The target is the BRCT domain of DNA ligase 4 from Coprinopsis cinerea.

Target sequence: DPDVIFKHLCFYLDSPANAQRHGMATRPKYEAAITKSFEEVEKLIKDNGGKIVDLDEPKLTHVVLDKRDDSRRVELMKRTSKPRRRHLVLSDYIEACIDEGTLLDEEGESF

Starting nanobody, numbered sequentially along the chain: QVQLQESGGGLVQAGGSLRLSCAASERTFRHYSIGWFRQAPGREREFLAQISRLGVMTYYAESVKDRTTISRDNAKNTVYLEMNNLNADDTGIYFCAAERSRYPTSESEYDYWGQGTQVTVSS

Backbone model:
Amino acid sequence: DPDVIFKHLCFYLDSPANAQRHGMATRPKYEAAITKSFEEVEKLIKDNGGKIVDLDEPKLTHVVLDKRDDSRRVELMKRTSKPRRRHLVLSDYIEACIDEGTLLDEEGESF
Amino acid sequence: QVQLQESGGGLVQAGGSLRLSCAASERTFRHYSIGWFRQAPGREREFLAQISRLGVMTYYAESVKDRTTISRDNAKNTVYLEMNNLNADDTGIYFCAAERSRYPTSESEYDYWGQGTQVTVSS
């Protein structure tokens, strides 16, 4: 297969449904809109060679948040800091990589 | 930086529709998420909708989601807001704004704002 931007990367999408499955608090404002947005983000990731995985996946590389409900940031960092640090990004990062045609730095740090 | 210009405002009859445009001449415009806001006299600015840079993700305020559509045409460097079934409460100044956040950091704000376009809904 040809190389694509997100080849070998595994993404967890912090949707309201996913947060509930993992016992994390959600914020009801914008839940429907965030859910719909993550459906589109999932398509973007898959269309560019990435995989969608659950939070406990050992090969997880990126945790994706919607900027309108990023309150779980600290809890996600704690749950995904071992055995390897994961990159915490907004959904906008996905589009930025596609727009620029390359995998961009996740601000130079994993958490 | 981008200089944003709204257009398409004016007088609209209740029950009617509006279509606003947000444009910039700078080619970097296509790399920004664009939000639409409005402000009625004496009230705080209210978020309406936002569209991501590639147009794949759209976000709508619950109060208007059933009658509002945001879209963009990056070839024309323009973002559109359509709103149907207008009523008097939709009267106000409508603004577009641009932001480019990619990372979860402390509070992220829109970097650039247009001057606004007046929409007045008559009965």
């Amino acid at each position: 297969d040809p190389d694509v931007i997100f080849k070998h990367l595994c993404f967890y999408l912090d949707s309201p449904a996913n947060a509930q499955r993992h016992g994390m608090a959600t914020r009801p404002k914008y839940e429907a809109a965030i859910t719909k947005s993550f459906e589109e983000v999932e398509k973007l990731i898959k269309d560019n060679g990435g995989k969608i995985v659950d939070l406990d996946e050992p090969k997880l590389t990126h945790v994706v948040l919607d900027k309108r409900d990023d309150s779980r940031r600290v809890e996600l960092m704690k749950r995904t800091s071992k055995p390897r640090r994961r990159h915490l990004v907004l959904s906008d990062y996905i589009e930025a990589c596609i727009d620029e045609g390359t995998l961009l730095d996740e601000e130079g740090e994993s958490f | 930086q981008v200089q944003l210009q709204e257009s398409g405002g004016g007088l609209v009859q209740a029950g009617g529709s509006l279509r606003l445009s947000c444009a910039a001449s700078e080619r970097t415009f296509r790399h920004y998420s664009i939000g639409w806001f409005r402000q009625a006299p004496g009230r705080e600015r209210e978020f309406l909708a936002q569209i991501s840079r590639l147009g794949v993700m759209t976000y709508y305020a619950e109060s208007v989601k059933d009658r509002t559509t945001i879209s963009r045409d990056n070839a024309k460097n323009t973002v559109y807001l359509e709103m149907n079934n207008l009523n008097a409460d939709d009267t106000g100044i409508y603004f577009c704004a641009a932001e480019r956040s990619r990372y979860p950091t402390s509070e992220s704000e829109y970097d650039y704002w247009g001057q606004g376009t007046q929409v007045t809904v008559s009965s």

Every structure and outcome here comes from computational prediction, and none has been measured in an assay.

If the binder is given Ser52Lys + Arg102Phe, it will likely bind far worse than the starting design. Ser52, in CDR2, hydrogen-bonds to target Glu95, while Arg102, in CDR3, rests against target Ala96 and Leu104. The variant has no reliable docking position. Lysine may be too long for the serine's place, but either substitution could be responsible, and both are dropped.

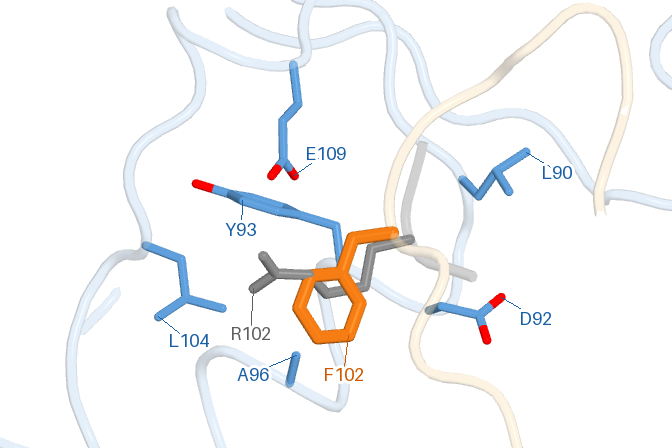
Arg102Phe near target Tyr93, Ala96 and Leu104, with the old side chain gray, the new one orange and target residues blue. Each close-up shows one of several predicted models, with close polar atoms joined by dashes; the text counts only contacts that most of the models share.

Glu99Ser + Arg102Val is predicted to impair binding severely. Binder Glu99, in CDR3, only grazes target Lys67, although their charges are complementary. Serine gives up that charge, and valine may be too short to reach the surface that Arg102 covers. The model cannot place this variant with confidence, so the starting design stays.

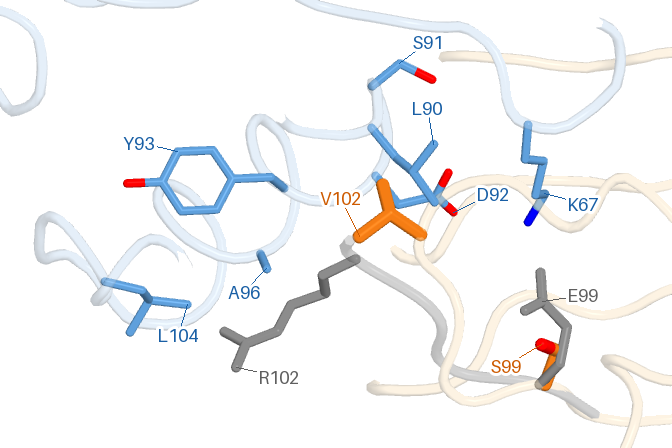
Glu99Ser + Arg102Val laid onto the earlier design's pose, near target Lys67, Ala96 and Leu104.

Arg53Trp + Val56Leu on the binder: predicted binding falls far below the starting design. In CDR2, Arg53 lies along target Glu95, Ala96 and Asp99, forming a salt bridge with Asp99, and Val56 touches target Glu40 and Glu95. Both also make backbone hydrogen bonds to Glu95. No dependable complex emerges, perhaps because the added bulk displaces a loop that sits close to the target helix.

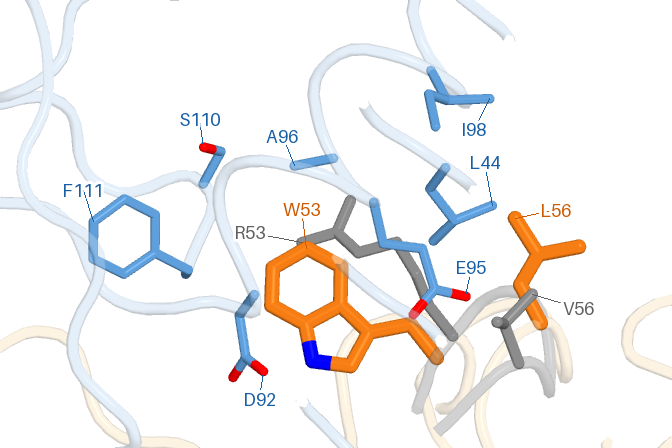
Arg53Trp + Val56Leu near target Leu44, Glu95, Ala96 and Ile98.

With Tyr59Lys + Ser101His, expected binding is greatly diminished. Tyr59, in CDR2, leans on target Arg68, and Ser101, in CDR3, just brushes target Asp92. The variant's placement is uncertain. Lysine would replace an aromatic ring with a positive charge beside target Lys67 and Arg68, a plausible source of repulsion, though this pair alone cannot show which substitution is at fault.

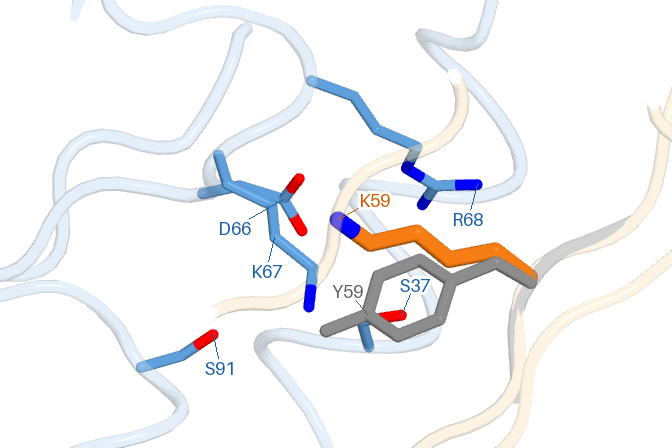
Tyr59Lys laid onto the earlier design's pose, near target Lys67 and Arg68.

Given Tyr59Gly alone, the binder will likely bind far worse. Glycine removes the side chain that lies against target Arg68 and makes the backbone more flexible, and no convincing binding arrangement remains. This suggests that the tyrosine matters, and that its loss could have been enough to undo the previous variant too.

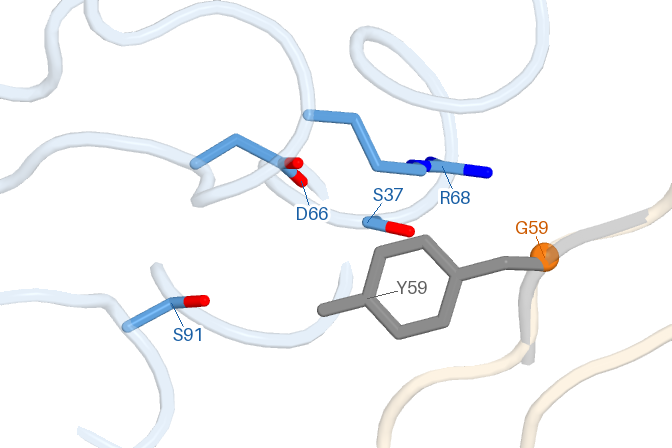
Tyr59Gly laid onto the earlier design's pose, near target Ser37 and Arg68.

Ser52His sharply impairs predicted binding. The small hydroxyl of Ser52 hydrogen-bonds to target Glu95. Histidine can also donate a hydrogen bond, yet the variant does not dock reliably. The likely lesson is that a polar group needs the right size and reach as well as the right chemistry. The starting design remains the best design so far.

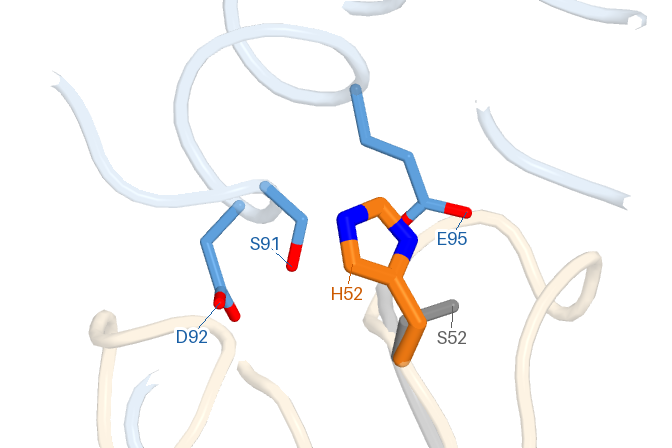
Ser52His laid onto the earlier design's pose, near target Ser91, Asp92 and Glu95.

Arg53Lys + Gly55Pro on the binder: computed binding is far down. Lysine keeps the charge that Arg53 offers target Asp99, while Gly55 makes only glancing contact with target Glu95. Glycine, however, allows backbone angles that proline forbids, so the CDR2 turn may be distorted. With no trustworthy model of the complex, the effects cannot be separated.

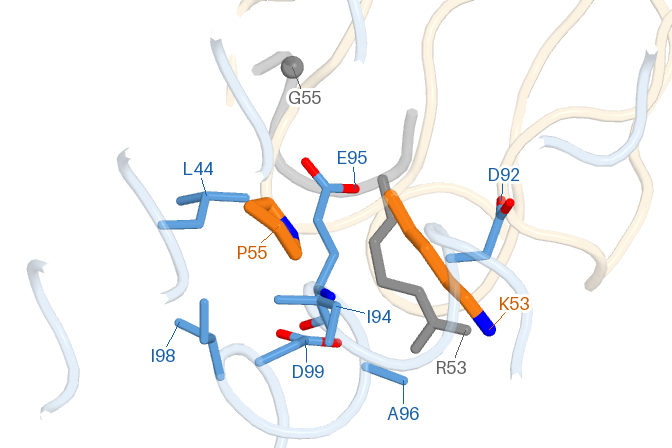
Arg53Lys + Gly55Pro laid onto the earlier design's pose, near target Glu95, Ala96 and Asp99.

With Ser101His + Glu109Arg, predicted binding is enhanced. Where Ser101 only brushed target Asp92, His101 settles against target Leu90. Binder position 109, also in CDR3, has no lasting contact before or after, but reversing its charge may suit this largely acidic site. Neither substitution can be credited alone, although the result points to Tyr59Lys as the trouble in the earlier pairing with His101. Both are carried forward as the best design so far.

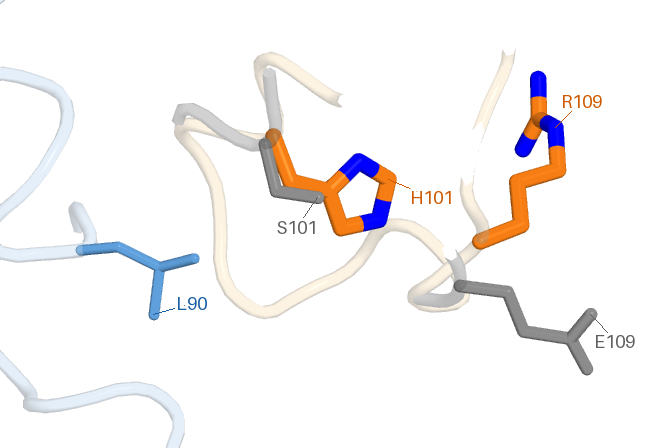
Ser101His + Glu109Arg, with target Leu90.

If this new design is given Ser52Phe + Met57Ser, it will likely bind far worse. Phenylalanine cannot make the hydrogen bond from Ser52 to target Glu95, and it is much bulkier. Met57, in CDR2, spreads across target Ser37, Ser91, Asp92 and Glu95, a span that serine is too short to cover. The variant has no well-defined position on the target and is set aside.

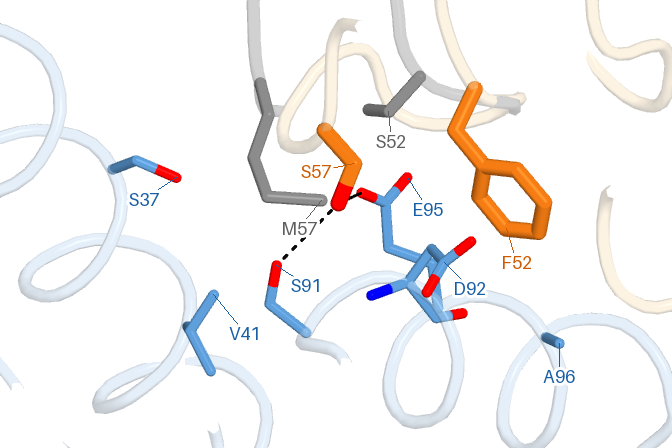
Ser52Phe + Met57Ser near target Ser37, Ser91, Asp92 and Glu95.

Ile34Met is predicted to impair binding greatly. Neither residue at this CDR1 position steadily touches the target, but other contacts shift. Binder Arg53 loses its packing against target Asp99 and the salt bridge it has in the current design with target Glu100, while binder Tyr103 trades target Tyr93 for target Glu109. Position 34 usually points into a nanobody's core, so the substitution may disturb the support beneath the loops. Isoleucine stays.

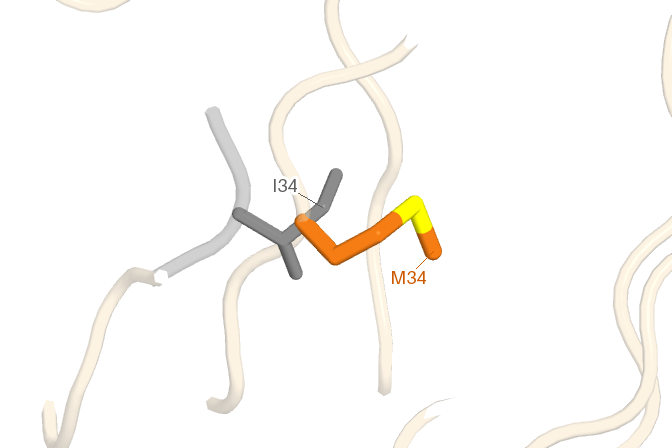
Ile34Met, with no target residue close enough to be drawn.

Leu54Asp + Gly55Thr on the binder: expected binding is far below the best design so far. Leu54, in CDR2, nestles against target Glu95, Ile98 and Asp99, and its backbone hydrogen-bonds to Glu95. Aspartate would give up that nonpolar packing and bring negative charge between acidic neighbors, while threonine may strain the turn at Gly55. The model finds no reliable fit.

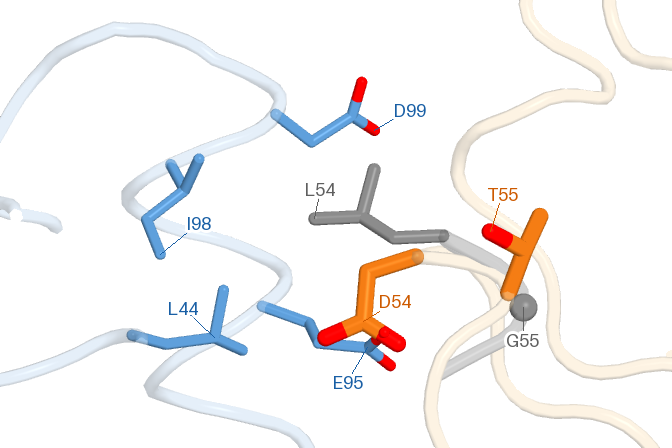
Leu54Asp + Gly55Thr laid onto the earlier design's pose, near target Glu95, Ile98 and Asp99.

With Gly55Arg + Tyr103Phe, modelled binding is greatly diminished. Tyr103, in CDR3, lies against target Tyr93, Glu106, Glu107 and Gly108 and hydrogen-bonds to the backbone of target Asp105. Phenylalanine keeps the ring but lacks the hydroxyl, and arginine puts a long side chain where Gly55 skims target Glu95. Docking becomes uncertain. Every replacement of Gly55 so far has fared badly, though always alongside another substitution.

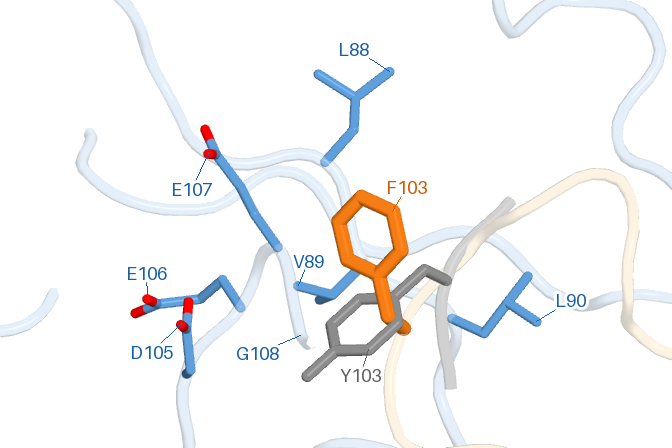
Tyr103Phe near target Asp105, Glu106, Glu107 and Gly108.

Given Leu54Val + Tyr59Glu + Tyr103Arg + Pro104Ile, the binder will likely bind far worse. This shortens the side chain against target Ile98, removes the ring against target Lys67 and Arg68, and replaces the ring beside target Tyr93. It also removes CDR3's Pro104, which fits against target Arg73, Leu88, Val89 and Leu90. Although Glu59 and Arg103 would face opposite charges, no credible complex results, which suggests that charge matching cannot make up for so much altered packing.

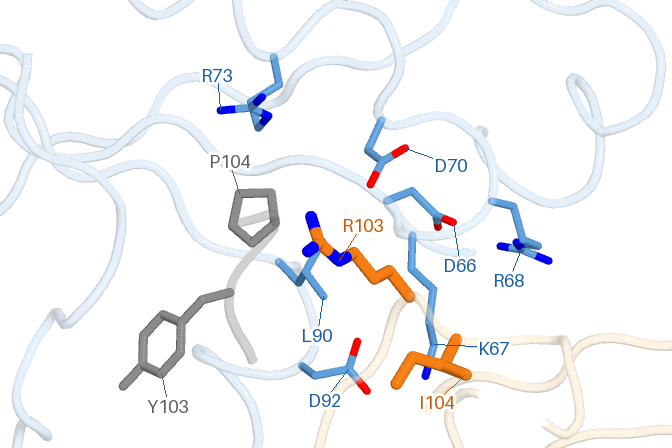
Tyr103Arg + Pro104Ile laid onto the earlier design's pose, with target residues including Arg73 and Leu90.

Arg102Leu + Ser106Arg + Ser108Pro + Asp111Phe, all in CDR3, improves predicted binding. In the best design so far, Arg102 makes a backbone-to-backbone hydrogen bond with target Leu90 and touches target Asp92 and Tyr93. Leu102 keeps these contacts and adds target Ala96, a suitable nonpolar partner. Arg106 forms a salt bridge with target Glu107, where serine had no lasting contact.

Binder positions 108 and 111 stay clear of the target, though proline may stiffen the loop and losing aspartate removes negative charge. Elsewhere, binder Val56 loses contact with target Leu44, and binder Met57 with target Asp92. The gain belongs to the set as a whole, which becomes the best design so far.

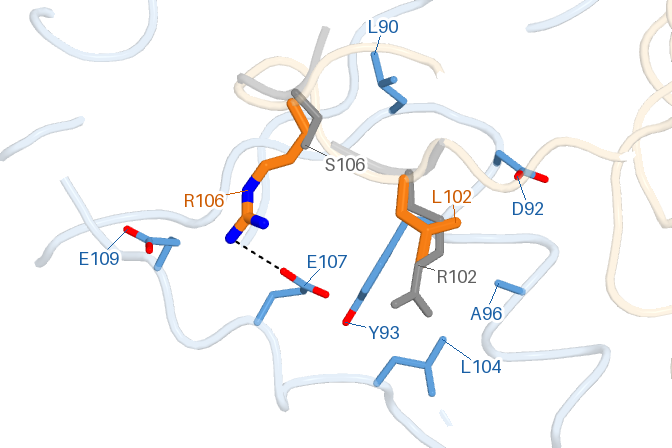
Arg102Leu + Ser106Arg near target Leu90, Tyr93, Ala96 and Glu107.

Arg30Thr + Tyr103Asn on the binder: predicted binding is about level with the best design so far. In CDR1, Arg30's salt bridge with target Asp99 gives way to a faint touch from threonine. Tyr103's packing against target Val89, Tyr93 and Glu107 is replaced by a hydrogen bond from asparagine to the backbone of target Glu106.

Binder Val56 gains a backbone hydrogen bond to target Glu95, and Met57 regains target Asp92. Meanwhile, binder His31 and Gln50 lose their hydrogen bonds to target Asp99 and Lys67, respectively, and Leu54 leaves target Ile98. The contacts do not readily explain the even result, but neither Arg30 nor the ring at 103 appears essential here. The pair is not kept.

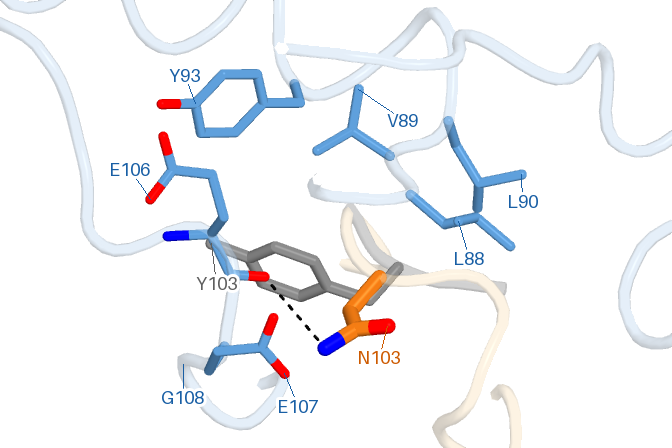
Tyr103Asn near target Val89, Tyr93, Glu106 and Glu107.

With Ser52Lys + Val56Lys + Tyr59Phe + Leu102Pro, expected binding is greatly diminished. Long lysines replace the compact Ser52 and Val56 near target Glu95 and Glu40, and the ring against target Lys67 and Arg68 loses its hydroxyl. Proline has no backbone NH and restricts the chain, which could disrupt the pairing of position 102 with target Leu90. The model cannot place the variant confidently, and there are several possible causes.

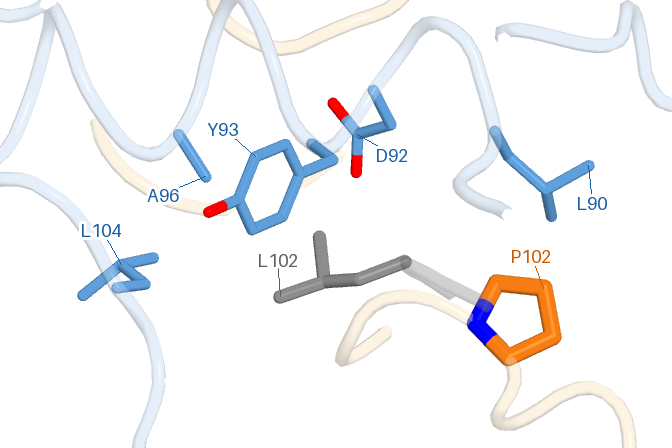
Leu102Pro laid onto the earlier design's pose, near target Leu90, Tyr93 and Ala96.

If the binder is given Ser52Glu + Arg53Ser, it will likely bind far worse. Glu52 gains a salt bridge with target Lys67, but it loses serine's hydrogen bond to target Glu95 and presses against Glu95 and Asp92, with its negative charge close to that of Asp92. Binder Gln50 also loses its hydrogen bond to Lys67.

Arg53, which in the best design so far forms salt bridges with target Asp92 and Glu100 and lies along Glu95, Ala96 and Asp99, shrinks to a serine touching only Asp99. Repulsion and lost packing plausibly outweigh the new salt bridge.

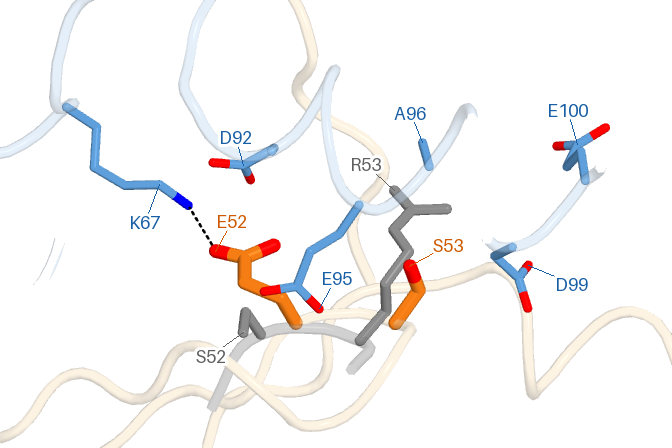
Ser52Glu + Arg53Ser near target Lys67, Asp92, Glu95 and Asp99.

Arg53Leu improves predicted binding and is carried forward. Leucine gives up the salt bridges with target Asp92 and Glu100 but still covers Glu95, Ala96 and Asp99, and binder Val56 regains target Leu44. This position therefore seems to need a well-fitting side chain more than a charge. Leucine can cover Ala96 and the carbon portions of its acidic neighbors without the cost of stripping water from an arginine. Tryptophan, lysine and serine may fit less well, although each was tried only with another substitution.

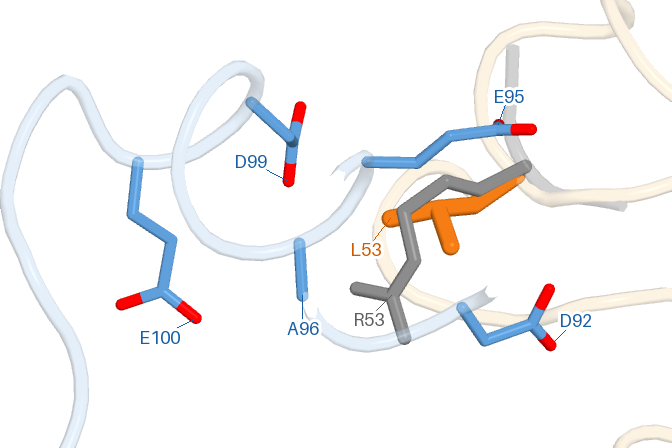
Arg53Leu near target Asp92, Glu95, Ala96, Asp99 and Glu100.

The best design overall carries Arg53Leu + Ser101His + Arg102Leu + Ser106Arg + Ser108Pro + Glu109Arg + Asp111Phe. It is predicted to bind far better than the starting design, with a confidently modelled interface.

Final sequence: QVQLQESGGGLVQAGGSLRLSCAASERTFRHYSIGWFRQAPGREREFLAQISLLGVMTYYAESVKDRTTISRDNAKNTVYLEMNNLNADDTGIYFCAAERHLYPTREPRYFYWGQGTQVTVSS

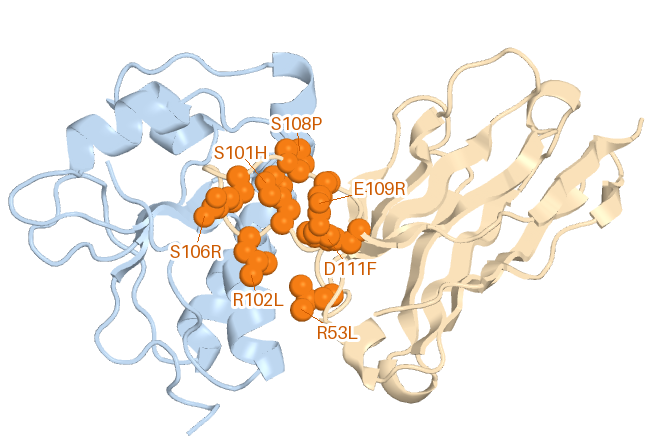
The final complex, with the target pale blue, the binder pale orange and the side chains that differ from the start as orange spheres.

The predictions favor a binder that fits closely along the target helix from Ser91 to Glu100. In CDR2, that means a small hydrogen-bonding Ser52 facing target Glu95, medium-sized nonpolar residues at 53, 54, 56 and 57, and an aromatic Tyr59 against target Lys67 and Arg68. Glycine is the safest choice at 55. In CDR3, His101, Leu102 and Pro104 gather around target Leu90, with Leu102 supplying a backbone hydrogen bond as well as packing. Position 103 appears more flexible, accepting tyrosine or asparagine, both able to hydrogen-bond to the target's backbone.

Polar partners complete the modelled interface. Binder His31, Ser33 and Gln50 hydrogen-bond to target Asp99, Asp92 and Lys67, respectively. Binder Glu99 pairs with target Lys67, binder Arg100 with target Glu100, and binder Arg106, in the final model, with target Glu109.

The predictions argue against enlarging position 52, removing the ring at 59 or disturbing Ile34. With less certainty, they also disfavor acidic residues at 52 or 54 and proline at 55 or 102. Although the site is acidic, they favor matching its shape first and adding positive charge only where it fits.